Side-chain swaps in a minibinder against FliS

The target was the flagellar secretion chaperone FliS from Pseudomonadota.

Target sequence: MFTPFHSRSANAYKVVGIETGIPQADPHTLVNMLFEGLLQQIGAARSALARGDIKAKCKHIVSAVRLLEEGLKGGLNHSAGGTLAQTLQDIYDFCEMRLTQANVRNDDRMLDEVRQVIEPIADAWKRIGGAVPVPERVM

Starting binder: MKKKYSKEEEEEFKKLFKKFKKKGSSTISQEEITERAFEVFKDVADLLYGPENIEYLKKIVEKL

The predicted pose of the binder on its target:
């Protein structure tokens, strides 16, 4: 049931954007969604592995690999991004290899290794687009 | 070729990633990775993922 009228400009609706905002999303927002989706799939794979659900674990790892291959790698602009785009591609390639190895070996530590690479990069990406003026604190 | 980013910052980021590959996270804080990534990306993010790919990216995100 969804009924709370937005009283203050519905800022929460517009920030999420998943339900209605994808057609208007800029590239930075779309890439944030890819990072968030990737981290969600890794977490879901770890949870499935911990409970012994090998079928769900495989599905989540396959989804994570597709997000890396088709989303983060496939969206890179190598012409404009130069050697930095290649550096990111190398990082994504490493993550794909580790996810594939983790899937074959059922190795939670390899899943966590990928999270430890991706999560701080995703945090850095979020900070760039959020050049939000620091709200003044009440003195 | 319009915007430039510091090769020194990129090399520091690559060095951190190589260290991570060899030794894992026990010797590197996630905050240090975030800070290095931010310094590299802050002026050139739109070159890496620009508006040219927006429709492609939308299609990928819709599959989530």
């Amino acid at each position: 049931m969804f009924t709370p009228f937005h009283s203050r400009s519905a800022n929460a609706y517009k920030v999420v954007g998943i339900e209605t905002g994808i057609p208007q999303a800029d590239p930075h927002t779309l890439v944030n969604m890819l990072f968030e989706g990737l981290l969600q799939q890794i977490g879901a794979a770890r949870s499935a592995l911990a409970r012994g659900d090998i079928k769900a674990k495989c599905k989540h790892i396959v989804s994570a690999v597709r997000l890396l291959e088709e989303g983060l790698k496939g969206g890179l602009n190598h012409s404009a991004g130069g050697t930095l785009a290649q550096t990111l591609q190398d990082i994504y390639d490493f993550c794909e290899m580790r996810l594939t190895q983790a899937n074959v070996r059922n190795d939670d530590r390899m899943l966590d290794e990928v999270r430890q690479v991706i999560e701080p990069i995703a945090d850095a990406w979020k900070r760039i687009g959020g050049a939000v003026p620091v709200p003044e604190r009440v003195m | 070729m319009k915007k430039k980013y510091s090769k020194e910052e990129e090399e520091e980021f690559k060095k951190l990633f190589k260290k991570f590959k060899k030794k894992g996270s026990s010797t590197i804080s996630q905050e240090e990775i975030t800070e290095r990534a931010f310094e590299v990306f802050k002026d050139v993010a739109d070159l890496l993922y620009g508006p040219e790919n927006i429709e492609y990216l939308k299609k990928i995100v819709e599959k989530l």

Every structure and every effect on binding here was computed, not measured.

1. Leu48→Arg, Tyr49→Leu and Asn53→Phe sent computed binding far below that of the starting binder, the first reference. Binder Leu48 had rested against target Leu84, Ala85 and Leu88, while binder Tyr49 had contacted target Val31 and Trp125 and hydrogen-bonded to target Tyr92. The new design could not be placed reliably. A charge in that greasy patch and the missing tyrosine ring were both plausible causes.

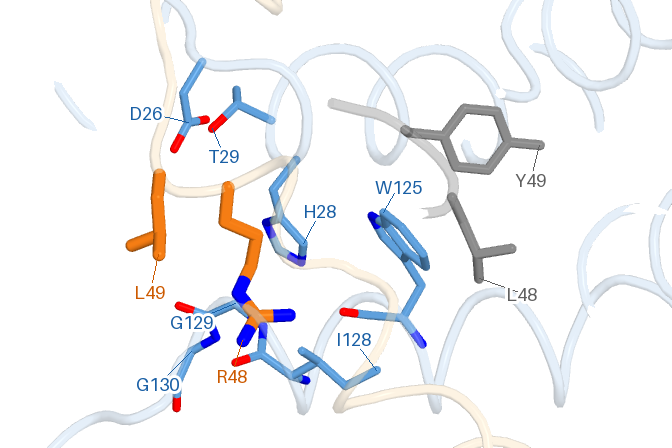
Tyr49→Leu and Leu48→Arg overlaid on the earlier pose, with old side chains gray, new ones orange and target residues, including His28, Trp125 and Ile128, blue. Only one of the repeated predictions is pictured each time, with dashes for its possible hydrogen bonds; the text follows the consensus of the predictions, so the two can differ.

2. With Lys21→Trp, Glu35→Gln and Val61→Met, predicted affinity decreased, so the reference stayed. The tryptophan added target Ile91, but the glutamine reduced a salt bridge with target Arg127 to a hydrogen bond, although binder Glu31 formed a replacement bridge. The methionine kept target Met33 and Leu34 while losing Ile22 and Leu30, suggesting that compact, branched valine fitted that patch better.

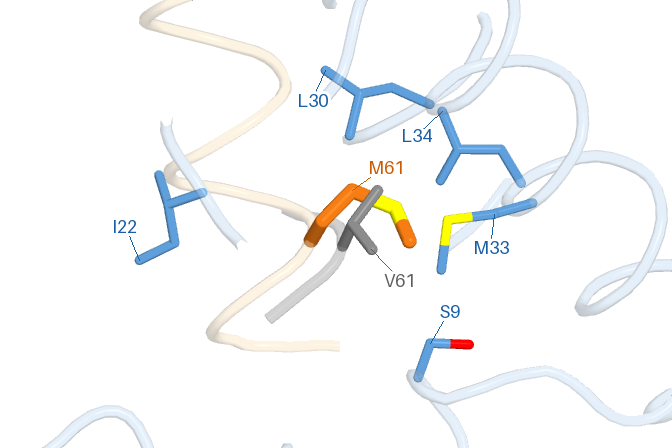
Val61→Met beside target Ile22, Leu30, Met33 and Leu34.

3. Lys21→Ile, Thr34→Ser, Phe38→Tyr and Asn53→Gln were predicted to strengthen binding, and this design became the reference. The serine kept a hydrogen bond to the backbone of target Pro120 and added one to target Asp123. The isoleucine stayed on target Phe94, perhaps a better partner for that ring than lysine. The tyrosine retained target Arg127 and Ile128, and the glutamine lay against target Gly75 and Asn77, giving up a hydrogen bond. No swap could be credited alone.

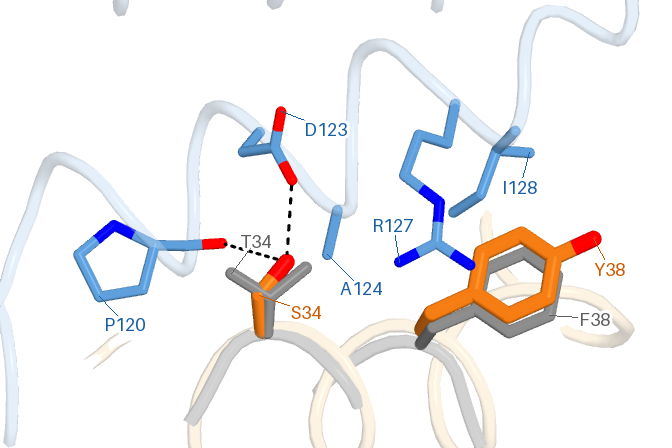
Thr34→Ser and Phe38→Tyr with target Pro120, Asp123, Arg127 and Ile128.

4. Gln30→Leu, Ser34→Val, Ala45→Tyr and Leu48→Met made the design much less likely to bind, by the model, and were dropped. No dependable complex emerged. Binder Gln30 and Ser34 had hydrogen-bonded to the target, which nonpolar side chains cannot do. Binder Ala45 had sat against target Trp125 and Ile128, where there may have been no room for tyrosine.

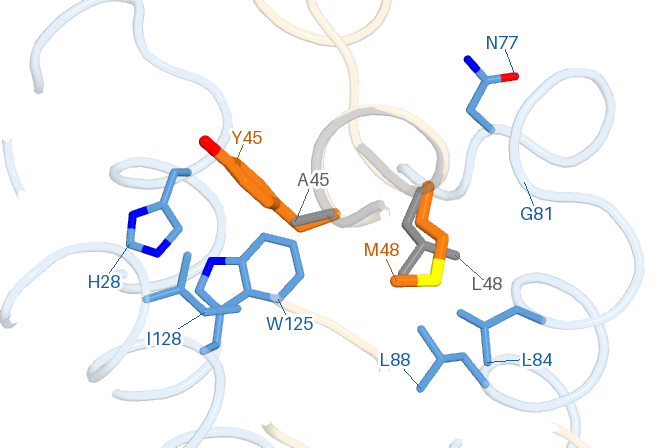
Leu48→Met and Ala45→Tyr with target Leu84, Leu88, Trp125 and Ile128.

5. After Glu9→Lys, Ala45→Gly and Ile54→Lys, computed binding went up, and all three were carried forward. The contacts offered little explanation. Binder position 9 had no lasting partner either way, the glycine only grazed target Trp125, and the lysine at 54 brushed the area around target Pro27, where isoleucine had sat firmly. Elsewhere, the binder's first helix gained some contacts, including its Phe20 with target Phe94, and lost others.

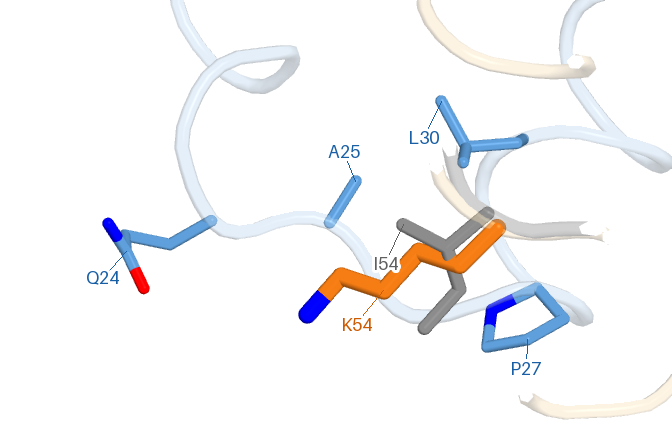
Ile54→Lys near target Gln24, Ala25, Pro27 and Leu30.

6. Phe17→Ala, Ile60→Arg and Glu62→Lys increased predicted affinity, giving a new reference. In the binder's third helix, Ile60 had merely leaned on target Glu70, whereas arginine formed a salt bridge with it and also reached target Gly71. That charge pairing may have outweighed the losses: the alanine kept target Ile91 but not Asp90 or Phe94, and the lysine let go of target Ile22.

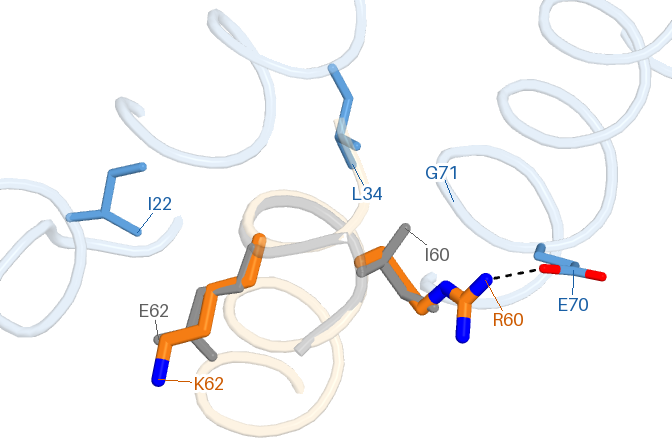
Ile60→Arg and Glu62→Lys with target Ile22, Glu70 and Gly71.

7. Gly24→Tyr, Leu47→Arg and Arg60→Tyr were predicted to weaken binding greatly and were not kept. Binder Tyr60 reached target Leu34 and Leu67 and hydrogen-bonded to the backbone of target Arg66, but the salt bridge to target Glu70 was gone. Binder Tyr24 met target Glu113, and binder Arg47 stayed on target Ala80. The lost charge pair may have mattered, as may replacing a flexible loop glycine.

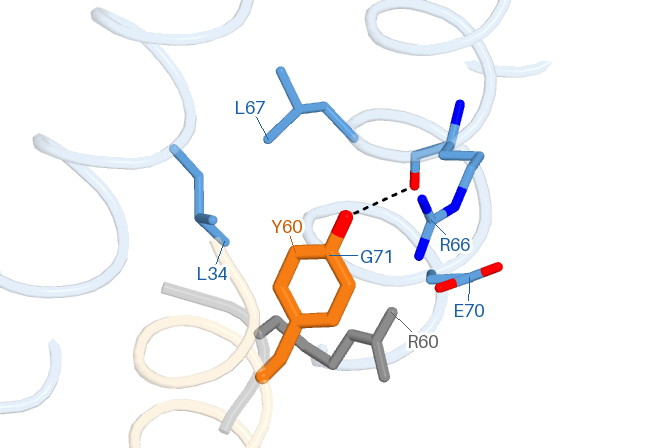
Arg60→Tyr among target Leu34, Arg66, Leu67 and Glu70.

8. Asp43→Glu, Val44→Tyr and Leu47→Val left computed binding about level, and the reference stood. In the binder's second helix, position 43 still had no steady partner, 44 still touched target Leu84, and 47 still touched target Ala80. These sites seemed to tolerate some change in size.

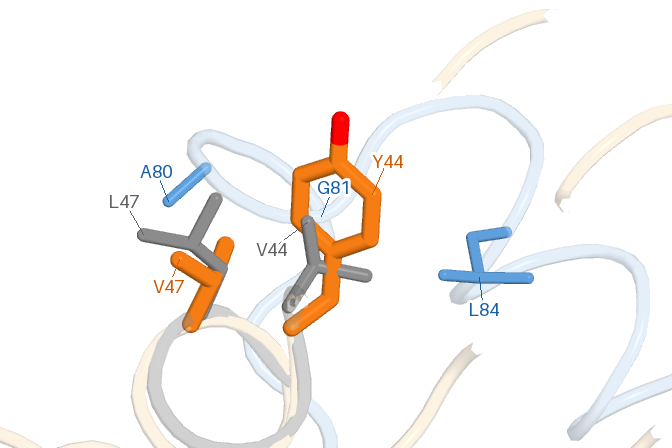
Leu47→Val and Val44→Tyr beside target Ala80, Gly81 and Leu84.

9. With Ala17→Val, Ile21→Asp and Lys54→Tyr, predicted affinity decreased sharply, and the design was set aside. Binder Ile21 had lain against target Asp90 and Phe94, and aspartate held neither. Like-charge repulsion and the loss of nonpolar contact were reasonable suspects. The valine kept target Ile91, while the tyrosine shifted from target Pro27 to Ala25 and Leu30, and binder Lys58 lost its contact with that leucine.

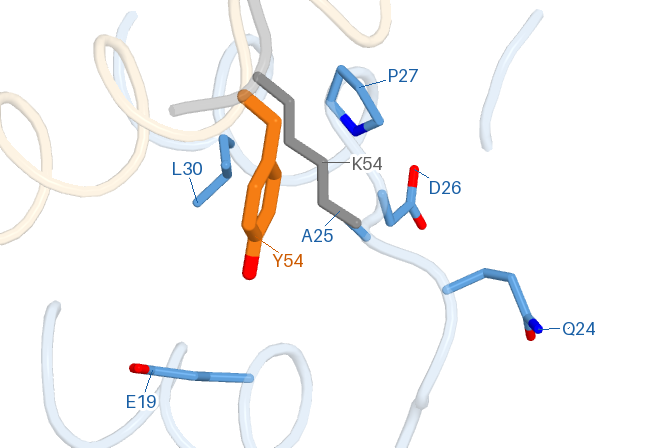
Lys54→Tyr near target Ala25, Pro27 and Leu30.

10. Gly24→Glu, Ile33→Leu and Val44→Tyr brought computed binding down, leaving the reference unchanged. The leucine kept target Pro120 and Ile121, and the tyrosine kept target Leu84, as it had in design 8. The glycine had lightly touched target Arg98 and Glu113, but glutamate found no stable partner. As in design 7, the loop may have needed glycine's flexibility, though neither design isolated that position.

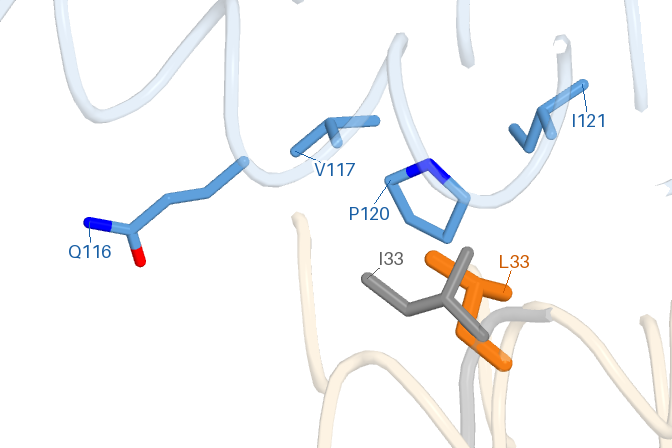
Ile33→Leu with target Val117, Pro120 and Ile121.

11. Phe20→Leu, Ile33→Leu and Leu47→Val made the design more likely to bind, by the model, and it became the reference. Binder Leu20 added target Ile91 to Phe94 and Val117, and binder Leu33 added target Val117 to Pro120 and Ile121. The valine stayed on target Ala80. The two leucines may have fitted this nonpolar surface better together, and new hydrogen bonds joined binder Lys14 and Ser25 to target Thr83 and Glu113, respectively.

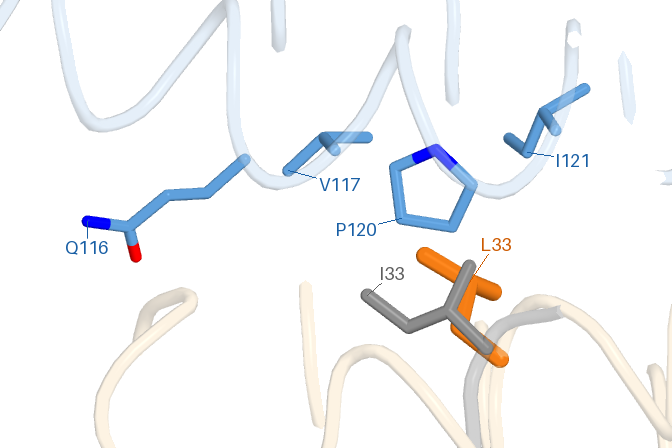
Ile33→Leu beside target Gln116, Val117, Pro120 and Ile121.

12. Glu10→Ile, Ile21→Met, Gln30→Lys and Lys54→Ile were predicted to weaken binding and were discarded. Binder Lys30 gave up target Gln116 and formed a salt bridge with target Glu119, but sat close to the target's positive Arg115. Binder positions 10 and 21 kept their partners, and 54 settled onto target Pro27 and Leu30. Both hydrogen bonds gained in design 11 disappeared, which may have contributed.

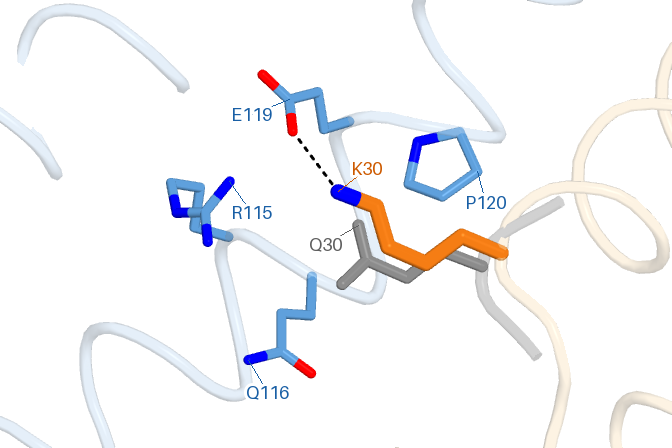
Gln30→Lys among target Arg115, Gln116, Glu119 and Pro120.

13. After Glu10→Lys, Val47→Tyr and Leu57→His, predicted affinity decreased, and the reference held. The first two swaps preserved contacts with target Leu84 and Ala80. The histidine left target Pro27 and sat among target Leu30, Val31, Leu34 and Gly75, a largely hydrophobic setting that probably suited leucine better than a polar ring. Binder Ser34 and Lys58 also lost hydrogen bonds to the target backbone, though others formed.

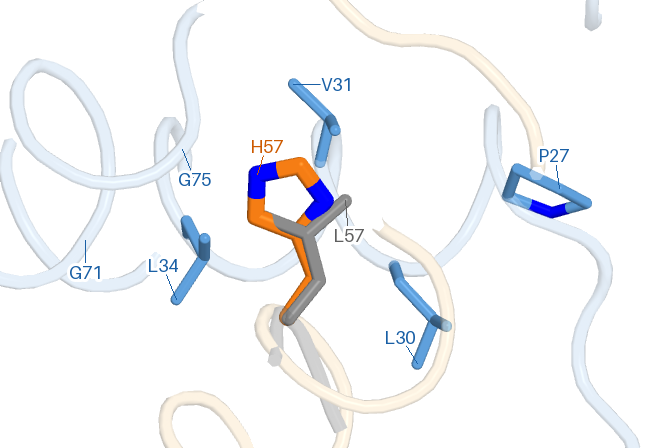
Leu57→His with target Pro27, Leu30, Val31 and Leu34.

14. Leu20→Met, Ser25→Pro and Lys54→Glu made little difference to predicted affinity and were not adopted. The proline gave up hydrogen bonds to target Glu113 but reached target Phe94 and Val117, possibly compensating for the methionine's loss of that phenylalanine. The glutamate rested on target Pro27, suggesting that binder position 54 did not require a positive charge.

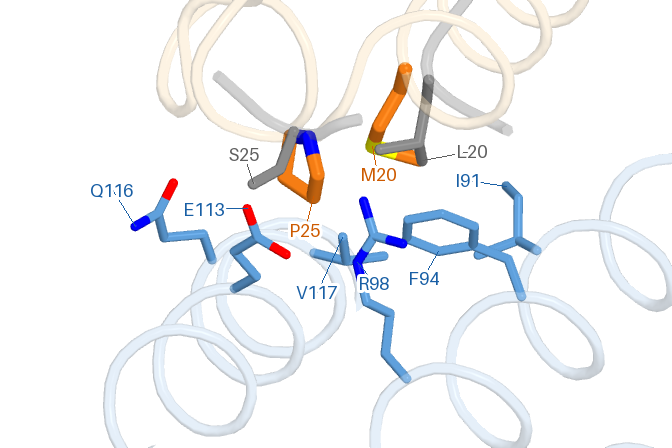
Ser25→Pro and Leu20→Met near target Ile91, Phe94, Glu113 and Val117.

15. With Gln30→Asp, Tyr38→Phe and Gln53→Asn, computed binding went down steeply, so none was retained. The phenylalanine kept the tyrosine's partners, but both shortened side chains loosened their hold. The aspartate lost target Gln116 and only skimmed Pro120, and the asparagine made just glancing contact around target Gly75. Reach may have mattered at both sites, and an acid near target Glu119 could have added repulsion.

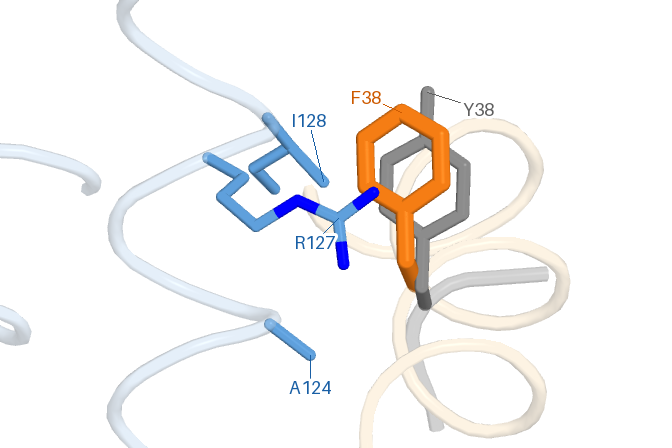
Tyr38→Phe against target Ala124, Arg127 and Ile128.

16. Thr27→Asp, Gln30→Arg and Val47→Leu left the design about as likely to bind as the reference, by the model, and were not kept. Binder position 27 remained without a steady partner, and 47 stayed on target Ala80. Like the lysine in design 12, the arginine paired with target Glu119 near Arg115, so a positive charge there was not necessarily costly. Attraction and repulsion may have roughly cancelled.

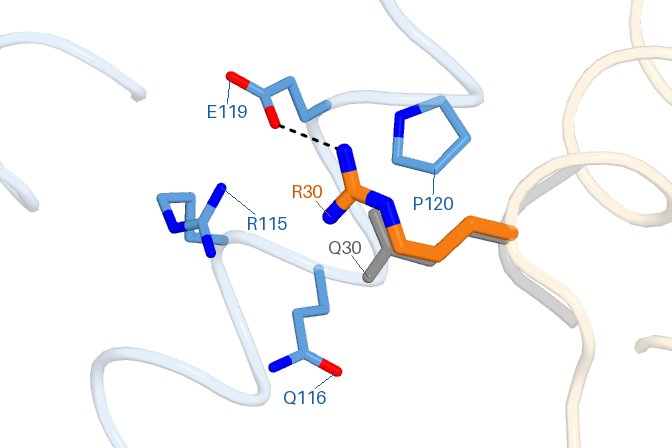
Gln30→Arg among target Arg115, Gln116, Glu119 and Pro120.

The best overall was design 11, which combined the swaps from designs 3, 5, 6 and 11. Its predicted affinity was far above that of the start, and its interface was modelled with confidence.

Final binder: MKKKYSKEKEEEFKKLAKKLIKKGSSTISQEELSERAYEVFKDVGDVLYGPEQKEYLKKRVKKL

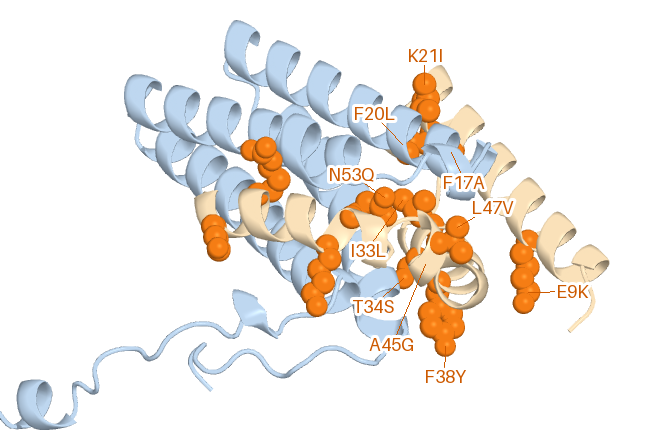
The final complex, with the target pale blue, the binder pale orange and side chains that differ from the start as orange spheres.

The predictions favored a broad hydrophobic face. Binder Phe41, Leu48 and Tyr49 together covered target Leu84, Leu88 and Trp125, with the tyrosine also hydrogen-bonding to target Tyr92, although binder Phe41 was never varied. Aliphatic residues at binder positions 20, 21 and 33 suited the surface around target Phe94 and Val117, as binder Leu57 and Val61 suited that around target Leu30.

Around this core, the favored binder had glycine at 24, a tiny residue at 45, a hydrogen-bonding serine at 34, Glu35 and Tyr38 against target Arg127, long polar side chains at 30 and 53, and Arg60 beside target Glu70, though that last salt bridge was absent from the final model. Because swaps always came in groups, the things to avoid remained inferences: charge at binder position 48, acids at 21 or 30, histidine at 57, large rings at 24, 45 or 60, and loss of the tyrosine at 49.